Engineer: The target is a DUF2812 domain-containing protein: MGKRIRKILFGDLFNIEEYEEYFSEMSREGLHLQKIGRYFAYFEEGEPSYLNYRIDIVKKDEKEIKIRQYKRKGWSFVSEKDSFLIFSSPENSGFHKIL

The starting antibody Fv, numbered sequentially along each chain, is: VH: EVQLQESGPSLVKPSQTLSLTCSVTGDSIFRFAVSWIRKFPGNKLEYMGYIAIYDSSTYHPSLKSRISITRDTSKNQYYLQLNSVTTEDTATYYCARGNGDYWGQGTSVTVSS VL: DIVLTQSPATLSVTPGDSVSLSCRASQSFSNRQHWYQQKSHESPRLLIKYAFLPISGIPSRFSGSGSGTDFTLSINSVETEDFGMYFCQQTLQPPWTFGGGTKLEIK

The two are predicted to dock like this:
Amino acid sequence: MGKRIRKILFGDLFNIEEYEEYFSEMSREGLHLQKIGRYFAYFEEGEPSYLNYRIDIVKKDEKEIKIRQYKRKGWSFVSEKDSFLIFSSPENSGFHKIL
Amino acid sequence: EVQLQESGPSLVKPSQTLSLTCSVTGDSIFRFAVSWIRKFPGNKLEYMGYIAIYDSSTYHPSLKSRISITRDTSKNQYYLQLNSVTTEDTATYYCARGNGDYWGQGTSVTVSS
Amino acid sequence: DIVLTQSPATLSVTPGDSVSLSCRASQSFSNRQHWYQQKSHESPRLLIKYAFLPISGIPSRFSGSGSGTDFTLSINSVETEDFGMYFCQQTLQPPWTFGGGTKLEIK
């Protein structure tokens, strides 16, 4: 049972790519995203892990379809906020050095 | 608000290195990713690459062998270097915050003998 | 690379007309598609992010729709200030790419 940590969101959710990188880095430091609020991201402490995050923006009537599509592609649903859906997936067991 | 401004030479000779600076001013207390985009004559836009919040850089594959995007956090400046330029590198160069929500005014660069 | 195909290349209209600009992607399973406007001698301006989310301050006559591989920018009742270039962009998969643009011009 890990400690709950909250972090102030440092930008507009419209900068999704930066948040995807941020959440992945937090997971490597042992902070695993649980949900997104209006002003905060909420994490749970745990073992460091190597997760990729993907954030998608969908209309309300398309959310369930998109969640199923992501599951078929190996993504787990993490949280939703308004039009935003957040998913995670483990990186493959080996990290490939990029150079 | 945050402002970005490109600076550097307007004329560079073929085979030289093009060096541009993006100066960032404003009230952000956090780092953000910065992108470099260029617009060729004929209105074609090319995303050149960016430097992420955590100092990793990602480059367009066609430029990877001759491009470098770096930053100096103490000066709040971001740098583009493009080696071995040709006339095909003639373009207007922009820096932009993140994935393009704020753009600099652009700087025109001509590569010519 | 994900190729974005914009059509038409040029769209000639009279102010007051309503128009639609098309952007088609070679693949997609997300709405990581964006619309930019660039007027003569100006920097590009983001209009619509993630297919349908308008940027704050953008006139309500602009709207985005579509999903998957087919995306549309709609302009209801074009105003004289709207003439210029319109570009779509994808950020699904590096390298992030732009479409060839649509020129919106006065008839």
């Amino acid at each position: 049972m890990g400690k709950r940590i909250r972090k102030i969101l440092f930008g507009d959710l419209f900068n999704i790519e930066e948040y995807e990188e941020y959440f992945s880095e937090m997971s490597r430091e042992g902070l695993h995203l649980q949900k997104i609020g209006r002003y905060f991201a909420y994490f749970e402490e745990g073992e460091p892990s190597y997760l990729n995050y993907r954030i998608d923006i969908v209309k309300k009537d398309e959310k369930e379809i998109k969640i199923r599509q992501y599951k078929r592609k190996g993504w787990s649903f993490v949280s939703e906020k308004d039009s935003f859906l957040i998913f995670s997936s483990p990186e493959n067991s080996g990290f490939h050095k990029i150079l | 608000e945050v402002q970005l401004q490109e600076s550097g030479p307007s004329l560079v000779k073929p085979s030289q290195t093009l060096s541009l600076t993006c100066s960032v001013t404003g009230d952000s207390i956090f780092r953000f990713a910065v992108s470099w985009i260029r617009k060729f004559p004929g209105n074609k836009l090319e995303y050149m690459g960016y430097i992420a919040i955590y100092d990793s850089s990602t480059y367009h594959p066609s430029l990877k062998s001759r491009i470098s995007i770096t930053r100096d956090t103490s000066k709040n400046q971001y740098y583009l270097q493009l080696n071995s330029v040709t006339t095909e590198d003639t373009a207007t160069y922009y820096c932009a915050r993140g994935n393009g929500d704020y753009w600099g005014q652009g700087t025109s660069v001509t590569v010519s003998s | 690379d994900i190729v974005l195909t914009q059509s038409p290349a040029t769209l000639s209209v009279t102010p007051g007309d309503s128009v639609s600009l098309s952007c088609r992607a070679s693949q997609s399973f997300s709405n990581r598609q964006h619309w930019y406007q660039q007027k003569s001698h100006e920097s590009p301006r983001l209009l619509i992010k993630y297919a349908f989310l308008p940027i704050s301050g953008i006139p309500s006559r602009f709207s985005g729709s579509g999903s998957g591989t087919d995306f549309t920018l709609s302009i209801n009742s074009v105003e004289t200030e709207d003439f210029g270039m319109y570009f779509c962009q994808q950020t699904l998969q590096p390298p992030w790419t732009f479409g060839g643009g649509t020129k919106l011009e006065i008839k």

Analyst: Every structure and binding effect here is computed rather than measured.

Engineer: The first round is L:Y50→V, with L: marking the light chain, H: the heavy, and no prefix the target. The tyrosine rests against F14, I16 and I57 and hydrogen-bonds to E17. Agree or disagree: the variant is predicted to bind better?

Analyst: Disagree; it is predicted to bind far worse, and no reliable complex emerges. Valine is probably too short to cover that hydrophobic patch.

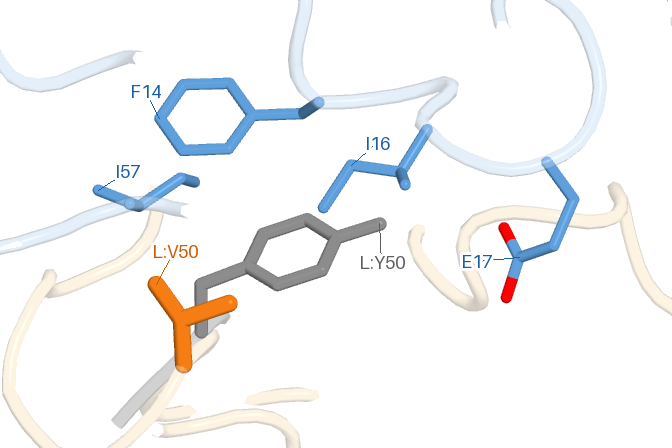
L:Y50→V is shown with the old side chain gray, the new orange, and target residues F14, I16, E17 and I57 blue. Dashes in these pictures mark polar contacts in a single prediction; the text goes by what most predictions agree on, which may be fewer bonds.

Engineer: H:F32→R replaces a phenylalanine that only grazes E18. Favourable or unfavourable?

Analyst: Favourable, as predicted, so this becomes the parent sequence. Arginine packs against E18 and forms a salt bridge, which probably suits this acidic surface. Elsewhere, L:K49 loses its hydrogen bond to N15.

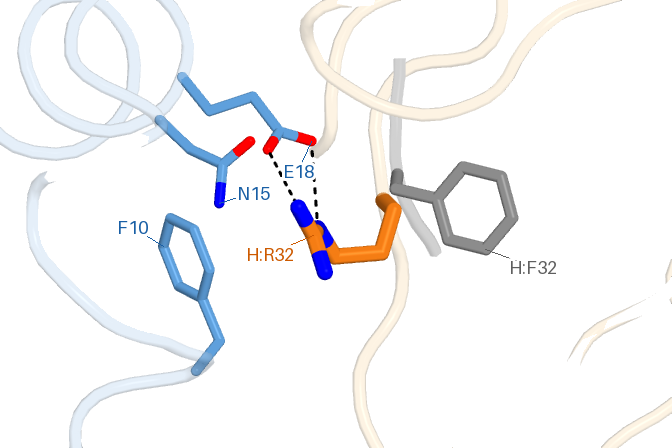
H:F32→R is shown with target residues F10, N15 and E18.

Engineer: L:F29 touches Y70 and bonds backbone to backbone with L99. L:Y50 now also hydrogen-bonds to the F14 and I16 backbones. Tighter or looser after L:F29→L/L:Y50→P?

Analyst: Much looser in the prediction, with no dependable placement. Proline removes the aromatic ring and constrains the backbone, a plausible cause, though leucine may contribute.

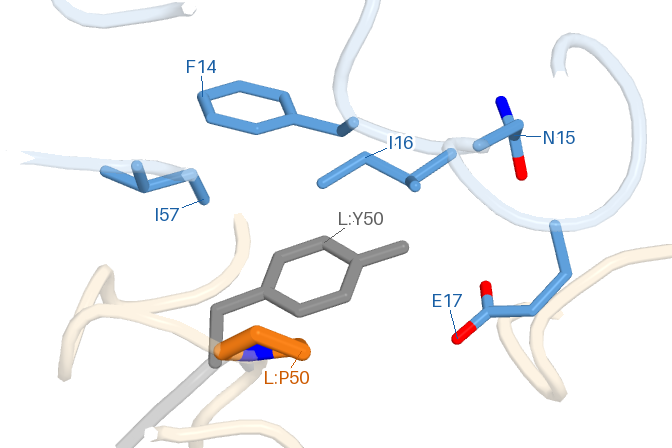
L:Y50→P is overlaid on the parent pose beside target residues F14, I16, E17 and I57.

Engineer: L:S28→A/L:Y50→W replaces that same tyrosine and a serine that brushes L99. Would you agree with calling it a better binder?

Analyst: No, predicted binding is far worse and the pose is uncertain. Tryptophan may be too bulky for the tyrosine's place, although its effect isn't isolated.

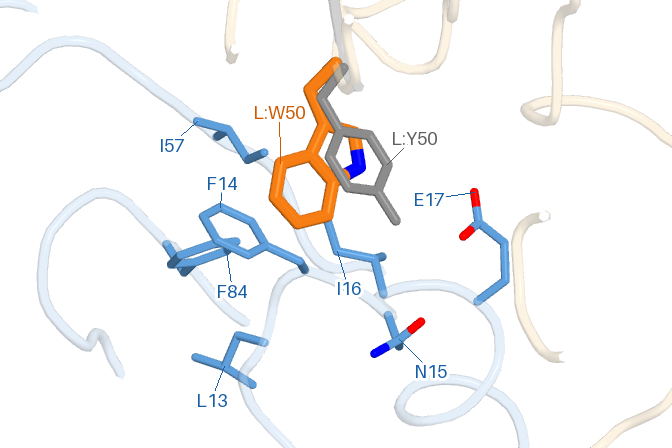
L:Y50→W is overlaid on the parent pose near target residues F14, I16, I57 and F84.

Engineer: H:N99 lightly touches F14, N15 and E17, and H:D101 grazes N15. Is H:N99→F/H:D101→G favourable or unfavourable?

Analyst: Neither; the prediction looks neutral, so the parent sequence stays. Phenylalanine lies against E17 and E18, while glycine makes no lasting contact. New heavy-chain hydrogen bonds to E25 may be offset by lost light-chain packing on Y70 and I57.

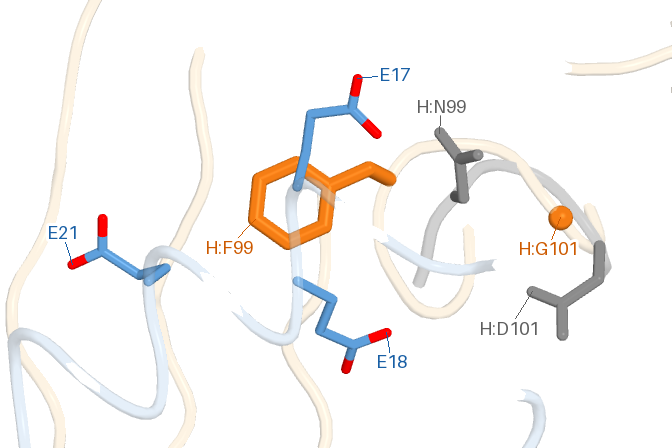
H:N99→F/H:D101→G is shown near target residues E17, E18 and E21, with the parent overlaid on the new pose.

Engineer: H:G98 skims N15 and E18, and the framework residue L:K49 leans on F14. Tighter or looser after H:G98→H/L:K49→G?

Analyst: Looser, as modelled. Histidine scarcely reaches E17, and the new glycine scarcely reaches F14. L:L53 also loses its packing with F14, and H:R32 with E18. Reduced coverage of F14 may explain part of the loss.

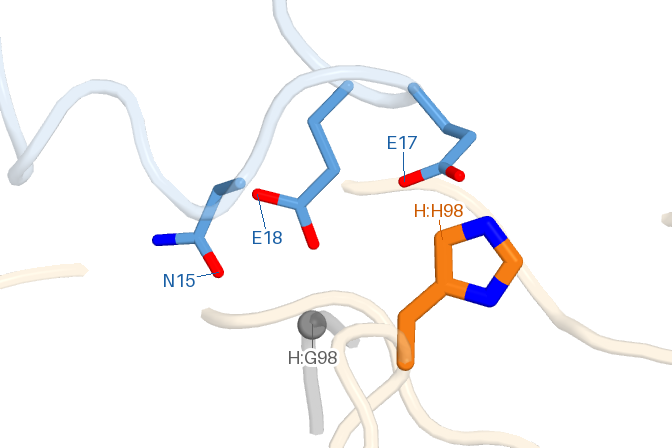
H:G98→H is shown with target residues N15, E17 and E18.

Engineer: Next is H:F30→L/L:R32→S. H:F30 contacts I8 and F10. L:R32 forms salt bridges with E17 and E20, bonds to the I55 backbone, and touches I16 and the similarly charged R54. A better binder: agree or disagree?

Analyst: Disagree; it is predicted to be far worse. Without a trustworthy pose, contacts cannot explain the loss, and neither mutation can be singled out.

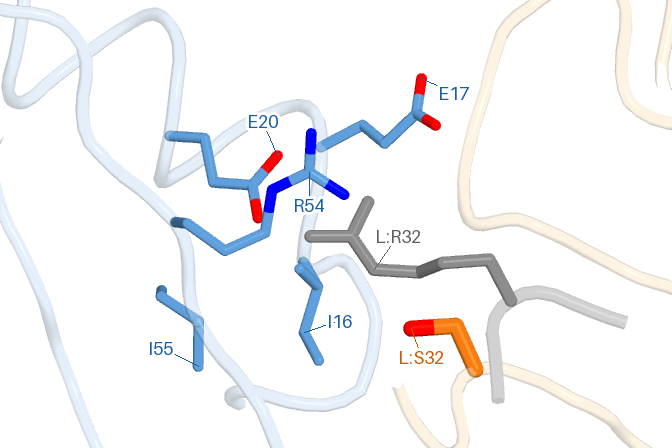
L:R32→S is shown with target residues I16, E17, E20, R54 and I55.

Engineer: H:A33 touches E18 and bonds to it through its own backbone, while L:T91 touches and hydrogen-bonds to E17. Is H:A33→L/L:T91→K favourable or unfavourable?

Analyst: Strongly favourable in the prediction, and both mutations join the parent sequence. Leucine keeps the backbone bond and spans E17 and E18, while lysine rests against E17. Fuller packing and positive charge near these glutamates probably help, but the credit is shared. Nearby, H:R31 takes over contact with F10 from H:F30 and H:I53.

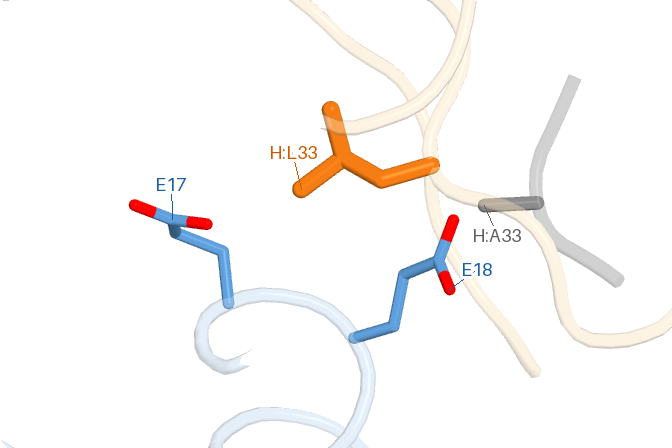
H:A33→L is shown with target residues E17 and E18.

Engineer: H:I53 sits against E21 and Y22, and the L:L92 backbone bonds to R54. Tighter or looser after H:I53→V/L:L92→N?

Analyst: Much looser, by prediction. Valine keeps both contacts and asparagine adds a hydrogen bond to R54, so local contacts don't explain it. L:F29 loses K66, Q69 and Y70, though that needn't be the cause.

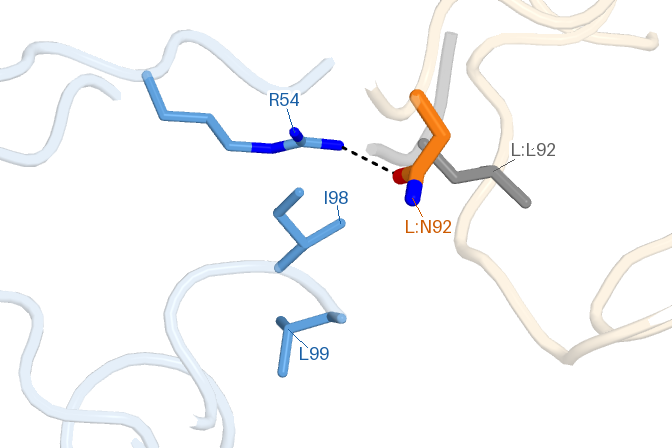
L:L92→N is shown with target residues R54, I98 and L99.

Engineer: H:I53→Y/H:N99→H replaces that same isoleucine and an asparagine now bonded to the F14 backbone. Agree or disagree that it binds better?

Analyst: Disagree; computed binding is far worse. Tyrosine contacts Y22 and E25 but leaves E21, and histidine keeps the F14 bond. H:53 may need isoleucine's particular shape, though neither substitution there comes alone.

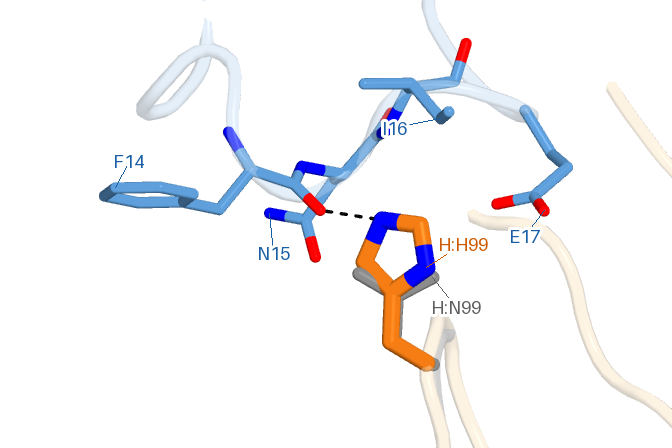
H:N99→H is shown with target residues F14, N15, I16 and E17.

Engineer: H:A52 packs against E21, and H:S56 hydrogen-bonds to it. Is H:A52→G/H:S56→R favourable or unfavourable?

Analyst: Predicted favourable, and the parent sequence takes both. Arginine forms a salt bridge with E25 despite nearby R28. Glycine hardly touches E21, but H:I53 gains a backbone bond to it. The added charge and a resettled loop may outweigh the losses, which include the bridge from H:R32 to E18.

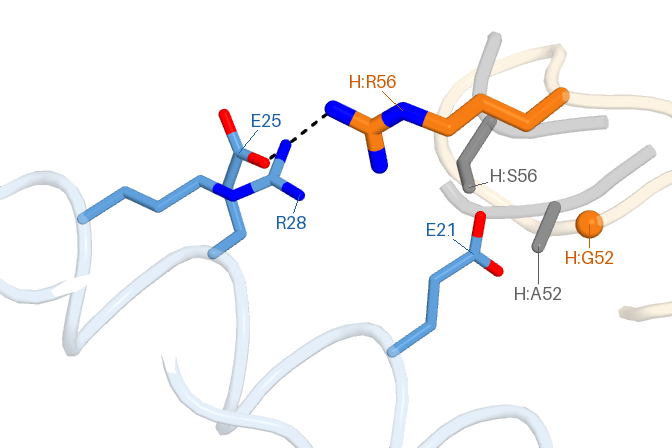
H:A52→G/H:S56→R is shown with target residues E21, E25 and R28.

Engineer: L:S30 hydrogen-bonds to R54 and D56, and L:Y50 still covers F14, I16 and I57. Tighter or looser after L:S30→N/L:Y50→Q?

Analyst: Far looser is the prediction, with no convincing bound arrangement. Flexible, polar glutamine probably cannot replace the ring on that patch, although the asparagine could also matter.

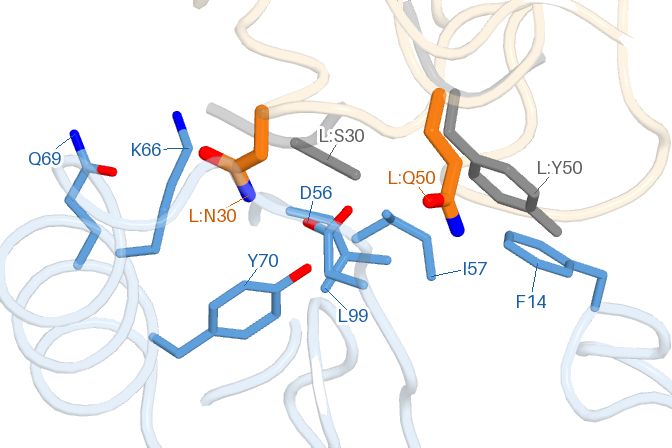
L:S30→N/L:Y50→Q is overlaid on the parent pose near target residues F14, D56, I57 and K66.

Engineer: H:Y54→K replaces a tyrosine lying along E21, Y22 and E25. A better binder: agree or disagree?

Analyst: Disagree; predicted binding is about equal, so tyrosine stays. Lysine loses Y22 but packs against both glutamates, and its backbone bonds to E21. The ring appears dispensable here.

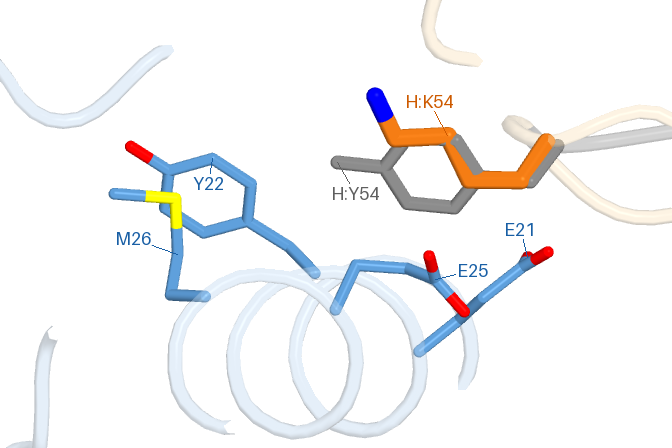
H:Y54→K is shown with target residues E21, Y22, E25 and M26.

Engineer: L:F29 contacts Q69, Y70, K73 and L99, and its backbone bonds to K66. Is L:F29→P favourable or unfavourable?

Analyst: Neither; it is modelled as neutral and isn't kept. Proline has no persistent target contact, while L:S30 picks up a bond to K66. The phenylalanine's packing apparently adds little, or is readily compensated.

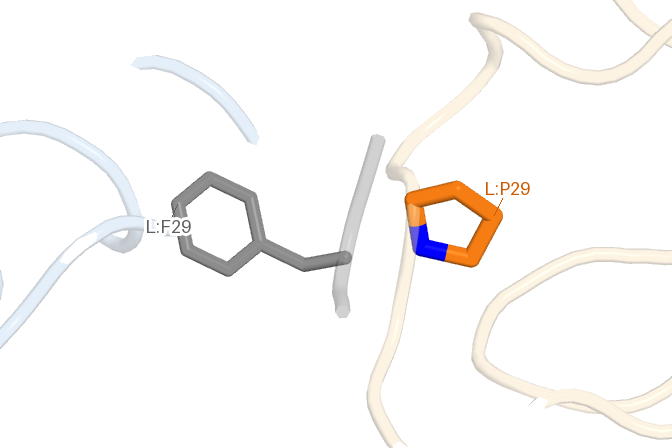
L:F29→P is shown with the parent overlaid on the new pose and no target residue close enough to draw.

Engineer: L:R32 still bridges to E17 and E20, bonds to the I55 backbone and presses against R54. Tighter or looser after L:R32→A?

Analyst: Neither, really, in the prediction, so arginine stays. Alanine only brushes R54 and D56. Relief from repulsion by R54, and a new bond to it from the L:K91 backbone, may balance the lost bridges.

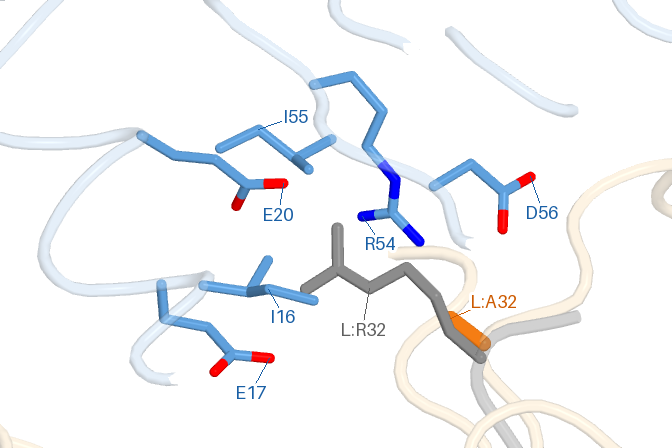
L:R32→A is shown with target residues E17, E20, R54, I55 and D56.

Engineer: Which design is best overall?

Analyst: The one carrying H:F32→R/H:A33→L/H:A52→G/H:S56→R/L:T91→K, which has a confidently modelled interface and is predicted to bind far better than the start: VH: EVQLQESGPSLVKPSQTLSLTCSVTGDSIFRRLVSWIRKFPGNKLEYMGYIGIYDRSTYHPSLKSRISITRDTSKNQYYLQLNSVTTEDTATYYCARGNGDYWGQGTSVTVSS VL: DIVLTQSPATLSVTPGDSVSLSCRASQSFSNRQHWYQQKSHESPRLLIKYAFLPISGIPSRFSGSGSGTDFTLSINSVETEDFGMYFCQQKLQPPWTFGGGTKLEIK

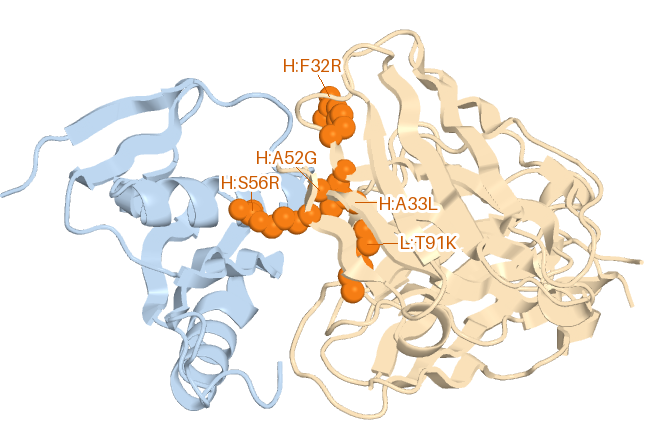
The final complex is shown with the target pale blue, the binder pale orange, and side chains that differ from the start as orange spheres.

Engineer: What does this target want from a binder?

Analyst: The predictions favour tyrosine at L:50 over F14, I16 and I57, with L:K49 and L:L53 helping to cover F14. Along the acidic helix, they favour arginine at H:32, the only gain isolated to one mutation, although its salt bridge doesn't persist. They also favour two pairs: leucine at H:33 with lysine at L:91, which bridges to E17 in the final model, and glycine at H:52 with arginine at H:56, which reaches E25.

They argue against replacing L:Y50, even with another aromatic, and more tentatively against changing H:I53 or stripping the side chain from L:K49. Extensive contacts alone don't make a residue essential: H:Y54→K, L:F29→P and L:R32→A each leave predicted binding about the same.